Engineer: This site on an archaeal NYN domain-containing protein mixes greasy and aromatic helical side chains with threonines, glutamines and acids, next to exposed strands. How does an antibody cover the nonpolar parts while satisfying the polar ones?

Target: MESHTFHTIKNCLGKKVDALKLAKLLSTGRNVAQVHYFSSEDPSNLKQKRYHDYLERSGILVHTYPLVERQAKIYCPTCHSEVKPYCEKCNLPVELPPHKSKTIDIDLATTIQYTAPQYDEAMIVSGDQDFVPVIKYIRSQLGKRVTIAAFKKTLSYVLERNCNEKIELDDKIPEFCL

Starting antibody Fv: VH: QVQLVQSGAEVKKPGSSVKVSCKASGGNINNYFISWVRQAPGQGLEWMGWIFRALGLTNYAQKFQGRVIITADESSNTAYMELNSLKSEDTAVYYCAKMELVDSSSRNSPPVLALLIWGQGTMVTVSS VL: DIVLTQTPLSLPVSLGDQASISCRSSQSVVDKYGNNYLHWYLQKPGQSPKLLIYKASDRFSGVPDRFSGSGSGTDFTLKISRVEAEDLGVYFCSQEGKGYTYTFGAGTKLELK

In silico complex, binder last:
């Protein structure tokens, strides 16, 4: 059984997770085809760059998304023109908060879809229930098994109900923290 | 092989909207990445956006954000592109295209997707 | 925003000529693995575009070996060693961005003298 691991967990109860150690721990009893690691990219953070280089030299496929924030935009539901909000009292423009890129969701989806011939199992290292649609897609449309690895505190009930197998990481923390 | 068949030509007035359809002849369109690309007469190609309906994902070109809505309907196996607040500069042939893997992911490279299967195009004319 | 500049915009040829088309990107399109996300399409008269070359130099399945692509970073070239009648049309370079976004050059029309 060939396994792909999709790693998104960054913290170890206040300490940083070592994705390589965690991938090795989770590989026990599996033929691991690929390990995918998802992170934001900060060009000014040399420590992050060196860590990403270390992961890549170790055979992990590192996926980054830009930190460039996009200006949030609002559109009229009737005429579809861009709406620029302003204060009615002082008639000054109000700047909207920046809009974060969704590149990581897109990159994850395309990777899962187009590497499917290479794996029988997807291991998702996350407790985030936002992965439920992805899990359902992998199981029902791709016909692959899904295993979730997460901390018990962060593992949502909905996520747990939708996977084939779960691994609780809590008692293994000393083995994969930096 | 999947074929994409688009709706017929349309003539629209400025300020109105157009909704072009793109029916897949096989497979399940929800599982396809479907892009929309337009080409003004005598001009180049302009990518507008894509949909991957199975995961509720869309991605729109910045120029069209807020004016374009791309949808797909599983029961009819059809994708749609709606362009609102039309102007004369929106006169173009509108294509749907299925994105396909042309280079699979390897240990050191992400997948490469290209616009491989194209519909026949739909001429949309916006005139007063 | 990446801008792709193609030259020439029109390239008159005789059959059997060698043709060369340039595409210059305003920003580098090479990733950290050395892949150039620059593709070439041909649109024949009355037809939809078709892929010729992906990743700057790799021919798509069924594309004759008289087509070759080269370049890296910002400067790319498509060459046709011996132009045939079926090669006439408009050639577009295209950039594939993260999140599978696409940008096209303005096109180069390859046409008979």
């Amino acid at each position: 059984m060939e396994s792909h691991t999709f790693h998104t967990i960054k913290n170890c109860l206040g300490k940083k997770v070592d994705a390589l150690k965690l991938a090795k721990l989770l590989s026990t009893g599996r033929n691991v085809a690929q390990v995918h690691y998802f992170s934001s990219e900060d060009p000014s953070n040399l420590k992050q760059k060196r860590y990403h280089d270390y992961l890549e030299r170790s055979g992990i496929l590192v996926h980054t998304y830009p930190l460039v924030e996009r200006q949030a935009k609002i559109y009229c539901p009737t005429c579809h023109s861009e709406v620029k909000p302003y204060c009615e009292k002082c008639n000054l423009p109000v700047e909207l908060p920046p809009h974060k890129s969704k590149t990581i969701d897109i990159d994850l989806a395309t990777t899962i879809q187009y590497t499917a011939p290479q794996y029988d199992e997807a291991m998702i290292v996350s407790g985030d229930q936002d992965f439920v649609p992805v899990i359902k897609y992998i199981r029902s449309q791709l016909g692959k098994r899904v295993t979730i690895a997460a901390f018990k505190k962060t593992l949502s009930y909905v996520l747990e109900r939708n996977c084939n197998e779960k691994i609780e990481l809590d008692d293994k923390i000393p083995e994969f923290c930096l | 092989q999947v074929q994409l068949v688009q709706s017929g030509a349309e003539v629209k007035k400025p300020g109105s909207s157009v909704k072009v359809s793109c029916k897949a002849s096989g497979g399940n369109i929800n599982n396809y990445f479907i892009s929309w690309v337009r080409q003004a007469p005598g001009q180049g190609l302009e990518w507008m956006g894509w949909i991957f309906r199975a995961l509720g994902l869309t991605n729109y070109a910045q120029k069209f954000q807020g004016r374009v809505i791309i949808t797909a309907d599983e029961s009819s196996n059809t994708a749609y592109m709606e362009l609102n607040s039309l102007k004369s500069e929106d006169t173009a042939v509108y294509y749907c295209a299925k994105m396909e893997l042309v280079d699979s992911s390897s240990r050191n490279s992400p997948p490469v997707l290209a616009l491989l299967i194209w519909g026949q195009g739909t001429m949309v004319t916006v005139s007063s | 925003d990446i801008v792709l500049t193609q030259t020439p915009l029109s390239l008159p040829v005789s059959l059997g000529d060698q043709a060369s088309i340039s595409c210059r990107s305003s920003q580098s399109v090479v990733d950290k693995y050395g892949n150039n996300y620059l593709h070439w399409y041909l649109q024949k008269p009355g037809q939809s575009p078709k892929l010729l070359i992906y990743k700057a130099s790799d021919r798509f399945s069924g594309v004759p070996d008289r087509f070759s692509g080269s370049g890296s970073g910002t400067d790319f070239t498509l060459k046709i060693s011996r132009v045939e009648a079926e090669d006439l049309g408009v050639y577009f370079c295209s950039q594939e961005g993260k999140g599978y976004t696409y940008t096209f050059g303005a096109g180069t029309k390859l046409e008979l003298k």

Analyst: Every structure and outcome here is a computed prediction, and nothing has been measured. Numbering is sequential along each chain, with H: for heavy, L: for light and no prefix for the target. Initially, CDR-H2 covers helical residues from D105 to Y137, CDR-H1 and CDR-H3 meet at Y114, and the light chain reaches E56, T64, I106 and T110.

Engineer: What does H:N31L+H:F52L+H:N108D do?

Analyst: It is expected to hurt. In CDR-H1, leucine rests against Q141 but loses the hydrogen bonds H:N31 makes to Q113 and Q141. In CDR-H2, replacing the H:F52 ring gives up contact with Q113 and Y137, while H:D108 finds no steady partner. Either loss could explain the result, and the starting design stays.

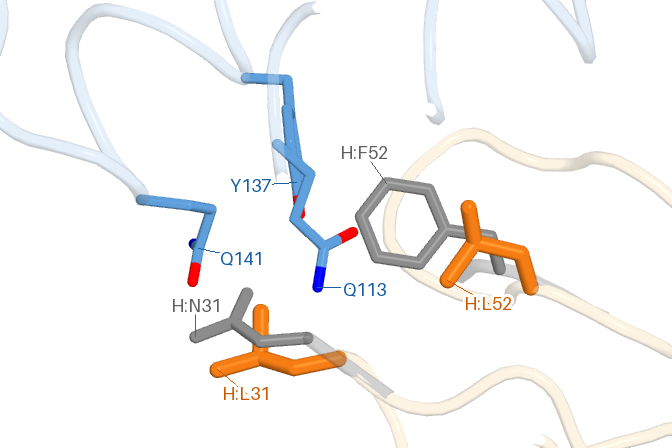
H:N31L and H:F52L near Q113, Y137 and Q141, with old side chains gray, new ones orange and target residues blue. The close-ups each come from a single predicted structure, whose polar contacts are dashed; the discussion ignores those that don't recur across predictions.

Engineer: And H:N59Q+H:S105P+H:L113I?

Analyst: Essentially no change is expected, so these swaps are not kept. In CDR-H3, proline gains contact with T115 and a backbone hydrogen bond to Q118, and isoleucine preserves the contact with Y114. Glutamine loosens against I106, so gains and losses may cancel.

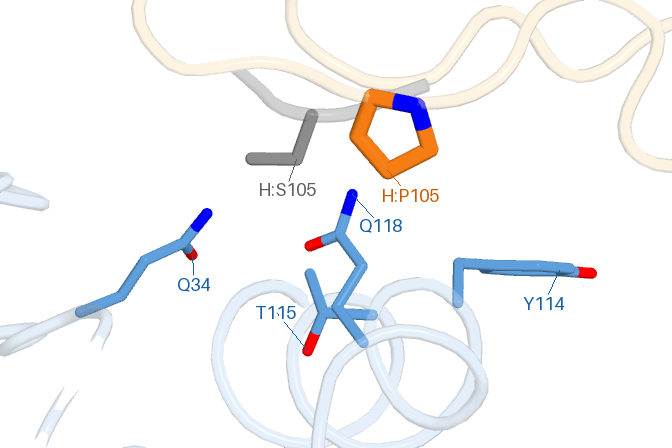
H:S105P beside Y114, T115 and Q118.

Engineer: What about H:F33L+H:L113Q+L:Y100F?

Analyst: This candidate is expected to hurt. The original residues cover I106, T110 and Y114, and the swaps remove a ring, make a greasy contact polar and delete a hydroxyl. The complex cannot be modelled reliably, so the cause stays open.

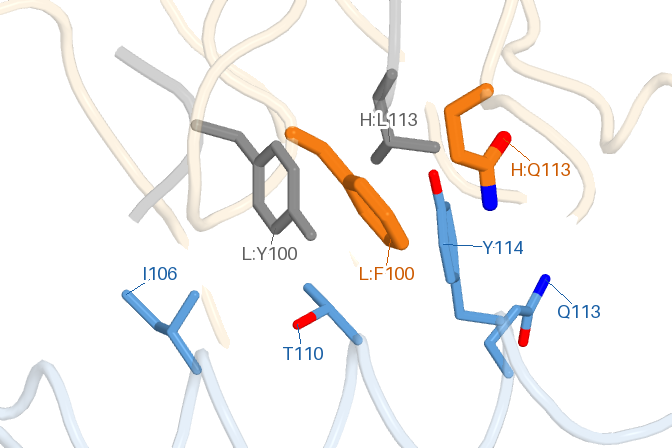
L:Y100F and H:L113Q near I106, T110 and Y114.

Engineer: How does H:L57R+H:R107Y+H:L113V fare?

Analyst: It is expected to hurt badly. Originally H:L57 lies against D105, H:R107 grazes L61 and H:L113 meets Y114. Arginine might seem a natural partner for D105, but no dependable arrangement emerges to show a salt bridge or explain the drop.

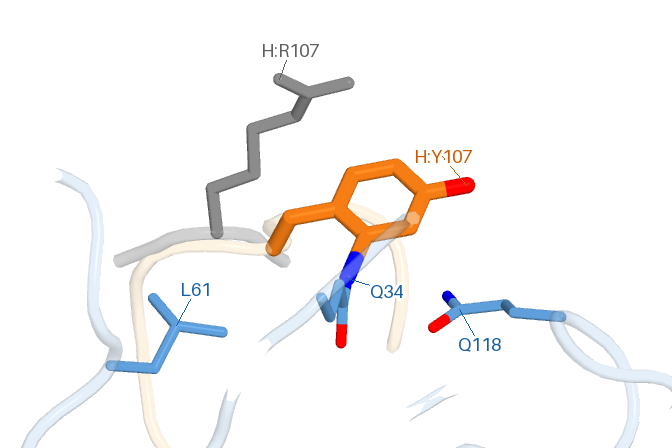
H:R107Y near Q34, L61 and Q118.

Engineer: What happens with H:W50K+H:L55V?

Analyst: These CDR-H2 swaps are expected to hurt greatly. H:W50 covers I106, and H:L55 fills a largely nonpolar patch of A109, P133, V134 and Y137. The new placement is uncertain, but a charge beside I106 and a shorter side chain in that patch could both be costly.

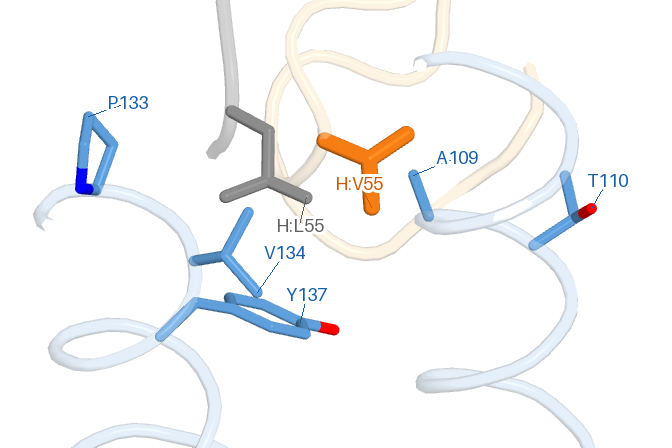
H:L55V laid onto the earlier design's pose, near A109, P133, V134 and Y137.

Engineer: And H:S105D+H:L113P+L:K98Y?

Analyst: The set is expected to hurt. It replaces a serine with no steady contact, the leucine against Y114, and a CDR-L3 lysine that hydrogen bonds to the T64 backbone. The model is too uncertain to say what the replacements touch.

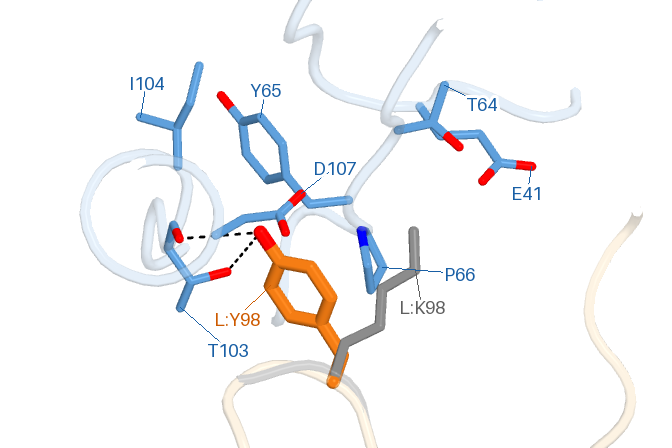
L:K98Y near T64, Y65, P66 and D107.

Engineer: What about just H:L113P+L:K98Y?

Analyst: That pair is also expected to hurt, although without H:S105D the complex can be placed. Tyrosine keeps the hydrogen bond to the T64 backbone and adds contact with Y65 and P66. Proline lets go of Y114, while H:F33 loses T110 and H:F52 loses Q113. I suspect the proline, though it is not isolated.

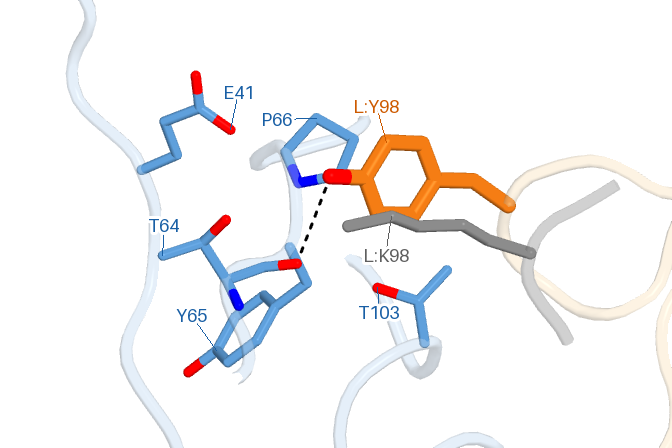
L:K98Y beside T64, Y65 and P66.

Engineer: What comes of H:L55E+H:S106T?

Analyst: It is expected to hurt severely, so the starting design still stands. H:S106 has no steady contact to lose, whereas glutamate replaces the leucine among A109, P133, V134 and Y137. Burying a charge there is a plausible cause, though no trustworthy structure supports that inference.

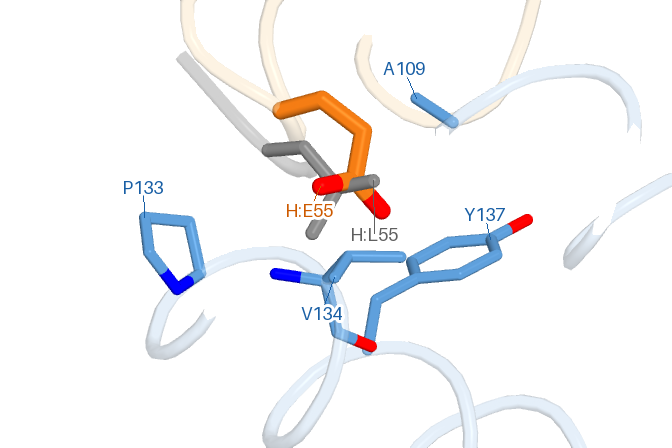
H:L55E near A109, P133, V134 and Y137.

Engineer: How about H:N31I+H:P111L+L:K98Y?

Analyst: This is expected to help, and it becomes the best design so far. H:I31 trades asparagine's hydrogen bonds for contact with Y137. In CDR-H3, H:L111 reaches T110 and Y114, where proline had no steady contact. L:Y98 exchanges the T64 bond for contact with Y65, P66 and T103, and L:Y100 gains a hydrogen bond to D107. Broader nonpolar coverage probably contributes, but the credit is shared.

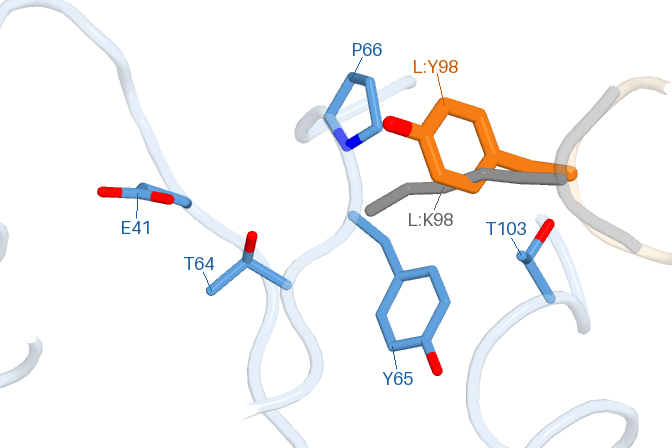
L:K98Y near Y65, P66 and T103.

Engineer: Building on that, what does H:N59I+H:N108A+H:L111Y do?

Analyst: It is expected to help too, and all three swaps carry forward. H:Y111 keeps T110 and exchanges Y114 for T111, both touching it and hydrogen bonding to it. Tyrosine may suit these threonines because they offer methyl and hydroxyl groups. H:I59 sits more firmly against I106, while H:A108 only skims the strand around V62. H:N28 also gains a hydrogen bond to Q141, although L:Y100 loses its bond to D107.

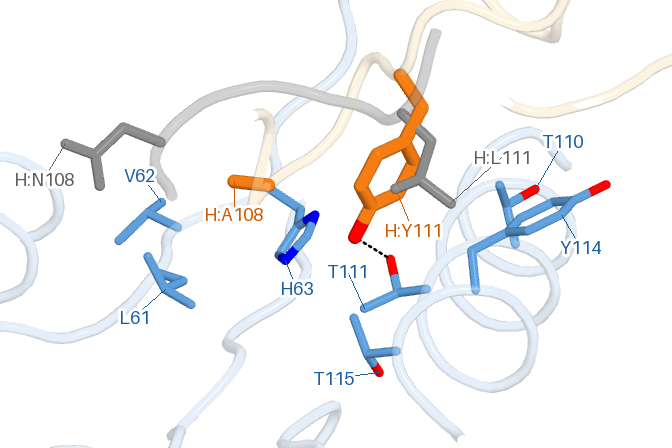
H:L111Y and H:N108A near L61, V62, H63, T110 and T111.

Engineer: What about H:F52L+H:A108R?

Analyst: Against the best design so far, it is expected to hurt considerably. Arginine gains a hydrogen bond to the E56 backbone, but H:L52 loses Q113 and only brushes Y137. Nearby, H:L55 loses P133 and H:L57 loses D105, suggesting that the ring helps seat CDR-H2.

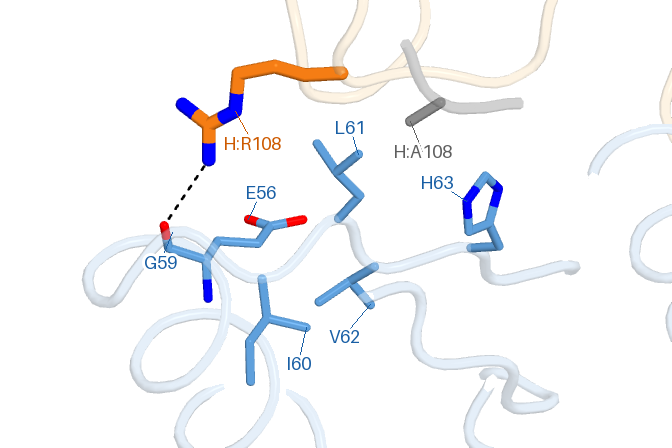
H:A108R near E56, L61, V62 and H63.

Engineer: And H:F52Y+H:R107S+L:Y98G?

Analyst: That combination is expected to hurt a great deal. H:Y52 touches A109 and hydrogen bonds to Q113, but gives up Y137. Serine loses the arginine's contact with L61, and glycine loses P66. With two large side chains stripped away, the added hydroxyl cannot be blamed alone.

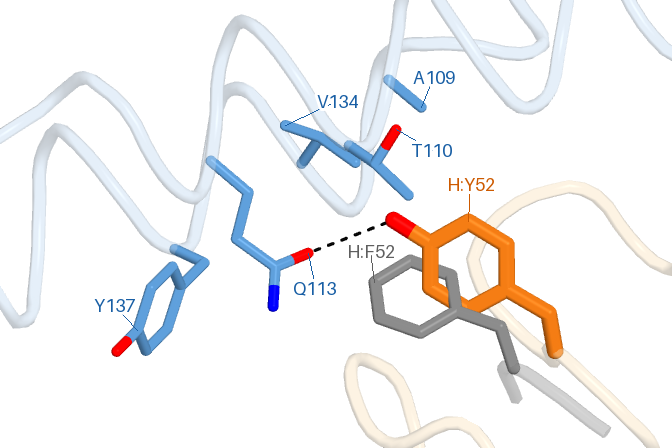
H:F52Y among A109, Q113, V134 and Y137.

Engineer: What does H:L55M+H:L57Y+L:Y33P give?

Analyst: It is expected to hurt heavily. Methionine leaves leucine's patch for D105, D130 and F131, and the antibody shifts on the target. H:Y57 adds contact with K102 and a hydrogen bond to D105, while proline in CDR-L1 removes the bond to E56. The new contacts apparently fail to replace those anchors.

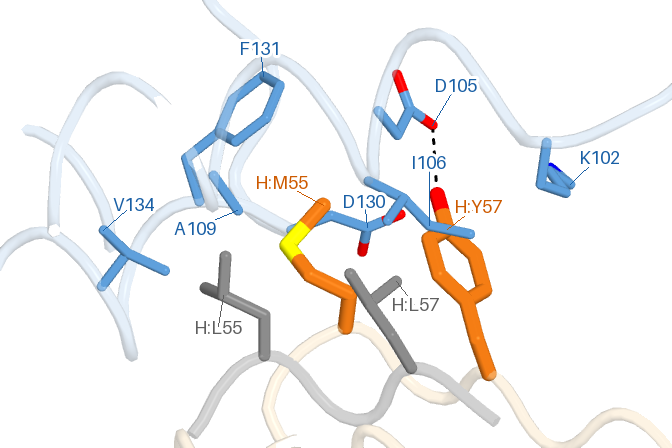
H:L55M and H:L57Y near K102, D105, D130 and F131.

Engineer: How does H:I31L+H:F52I+H:L113F fare?

Analyst: These swaps are expected to hurt sharply, so none is kept. H:L31 touches Y137 and Q141 but loses the backbone hydrogen bond to Q113. H:I52 leaves Y137 and hardly reaches Q113. H:F113 adds T110 to its Y114 contact, while L:Y100 loses T110. Greasiness alone seems insufficient, and shape probably matters.

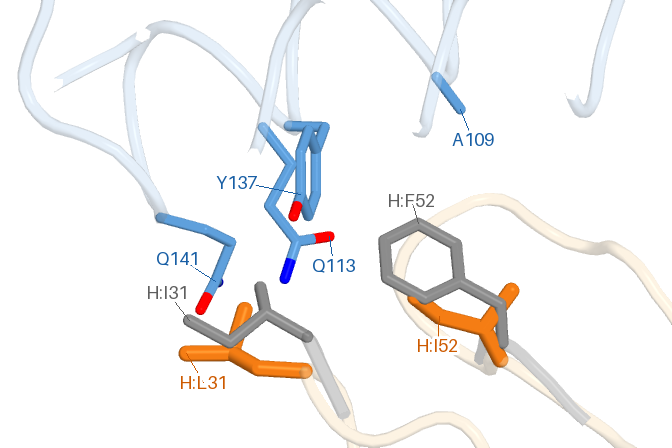
H:I31L and H:F52I near Q113, Y137 and Q141.

Engineer: What about H:I59N+H:R107K?

Analyst: The pair is expected to help and is kept. Lysine lies against L61 as arginine did, and the restored asparagine makes only slight contact with I106. Those changes do not explain the gain. Elsewhere, L:Y98 picks up T103 and a hydrogen bond to D107, which may contribute.

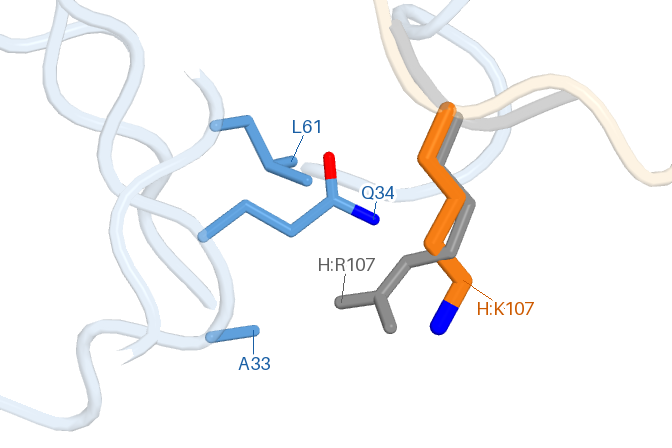
H:R107K beside A33, Q34 and L61.

Engineer: Which design comes out best overall?

Analyst: That last candidate, with a confidently modelled interface and much better predicted binding than the start. It carries H:N31I+H:R107K+H:N108A+H:P111Y+L:K98Y.

Final Fv: VH: QVQLVQSGAEVKKPGSSVKVSCKASGGNINIYFISWVRQAPGQGLEWMGWIFRALGLTNYAQKFQGRVIITADESSNTAYMELNSLKSEDTAVYYCAKMELVDSSSKASPYVLALLIWGQGTMVTVSS VL: DIVLTQTPLSLPVSLGDQASISCRSSQSVVDKYGNNYLHWYLQKPGQSPKLLIYKASDRFSGVPDRFSGSGSGTDFTLKISRVEAEDLGVYFCSQEGYGYTYTFGAGTKLELK

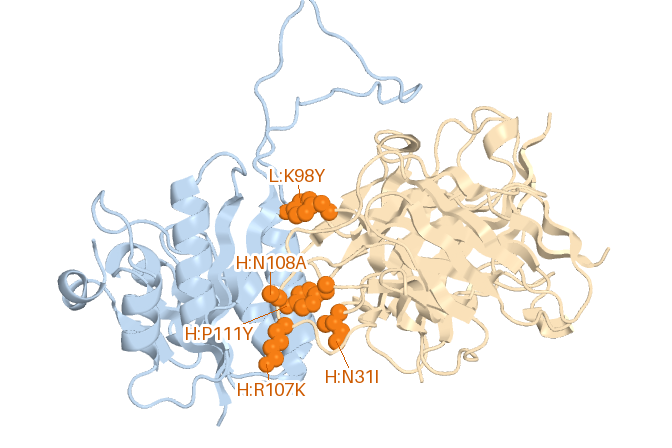
The whole final complex, with the target pale blue, the binder pale orange and side chains that differ from the start as orange spheres.

Engineer: So what does this target want from a binder?

Analyst: The predictions favor close nonpolar coverage of its helices: H:L55 among A109, P133, V134 and Y137, H:F52 against Q113 and Y137, and H:I31 beside Y137, Q141 and L142. H:W50 covers I106, while H:F33 and a leucine or perhaps isoleucine at H:113 meet Y114.

Where polar groups interrupt that surface, they favor tyrosines: H:Y111 at T110 and T111, L:Y98 between P66 and D107, L:Y100 at I106 and T110, and L:Y33 at E56. The long side chain of H:K107 covers L61.

They disfavor replacing H:F52 or H:L55, even conservatively, putting proline at H:113, or trading nonpolar CDR-H2 contacts for charges. An extra hydrogen bond does not appear to make up for a lost anchor. Because every candidate combines swaps, these preferences for individual positions remain inferences.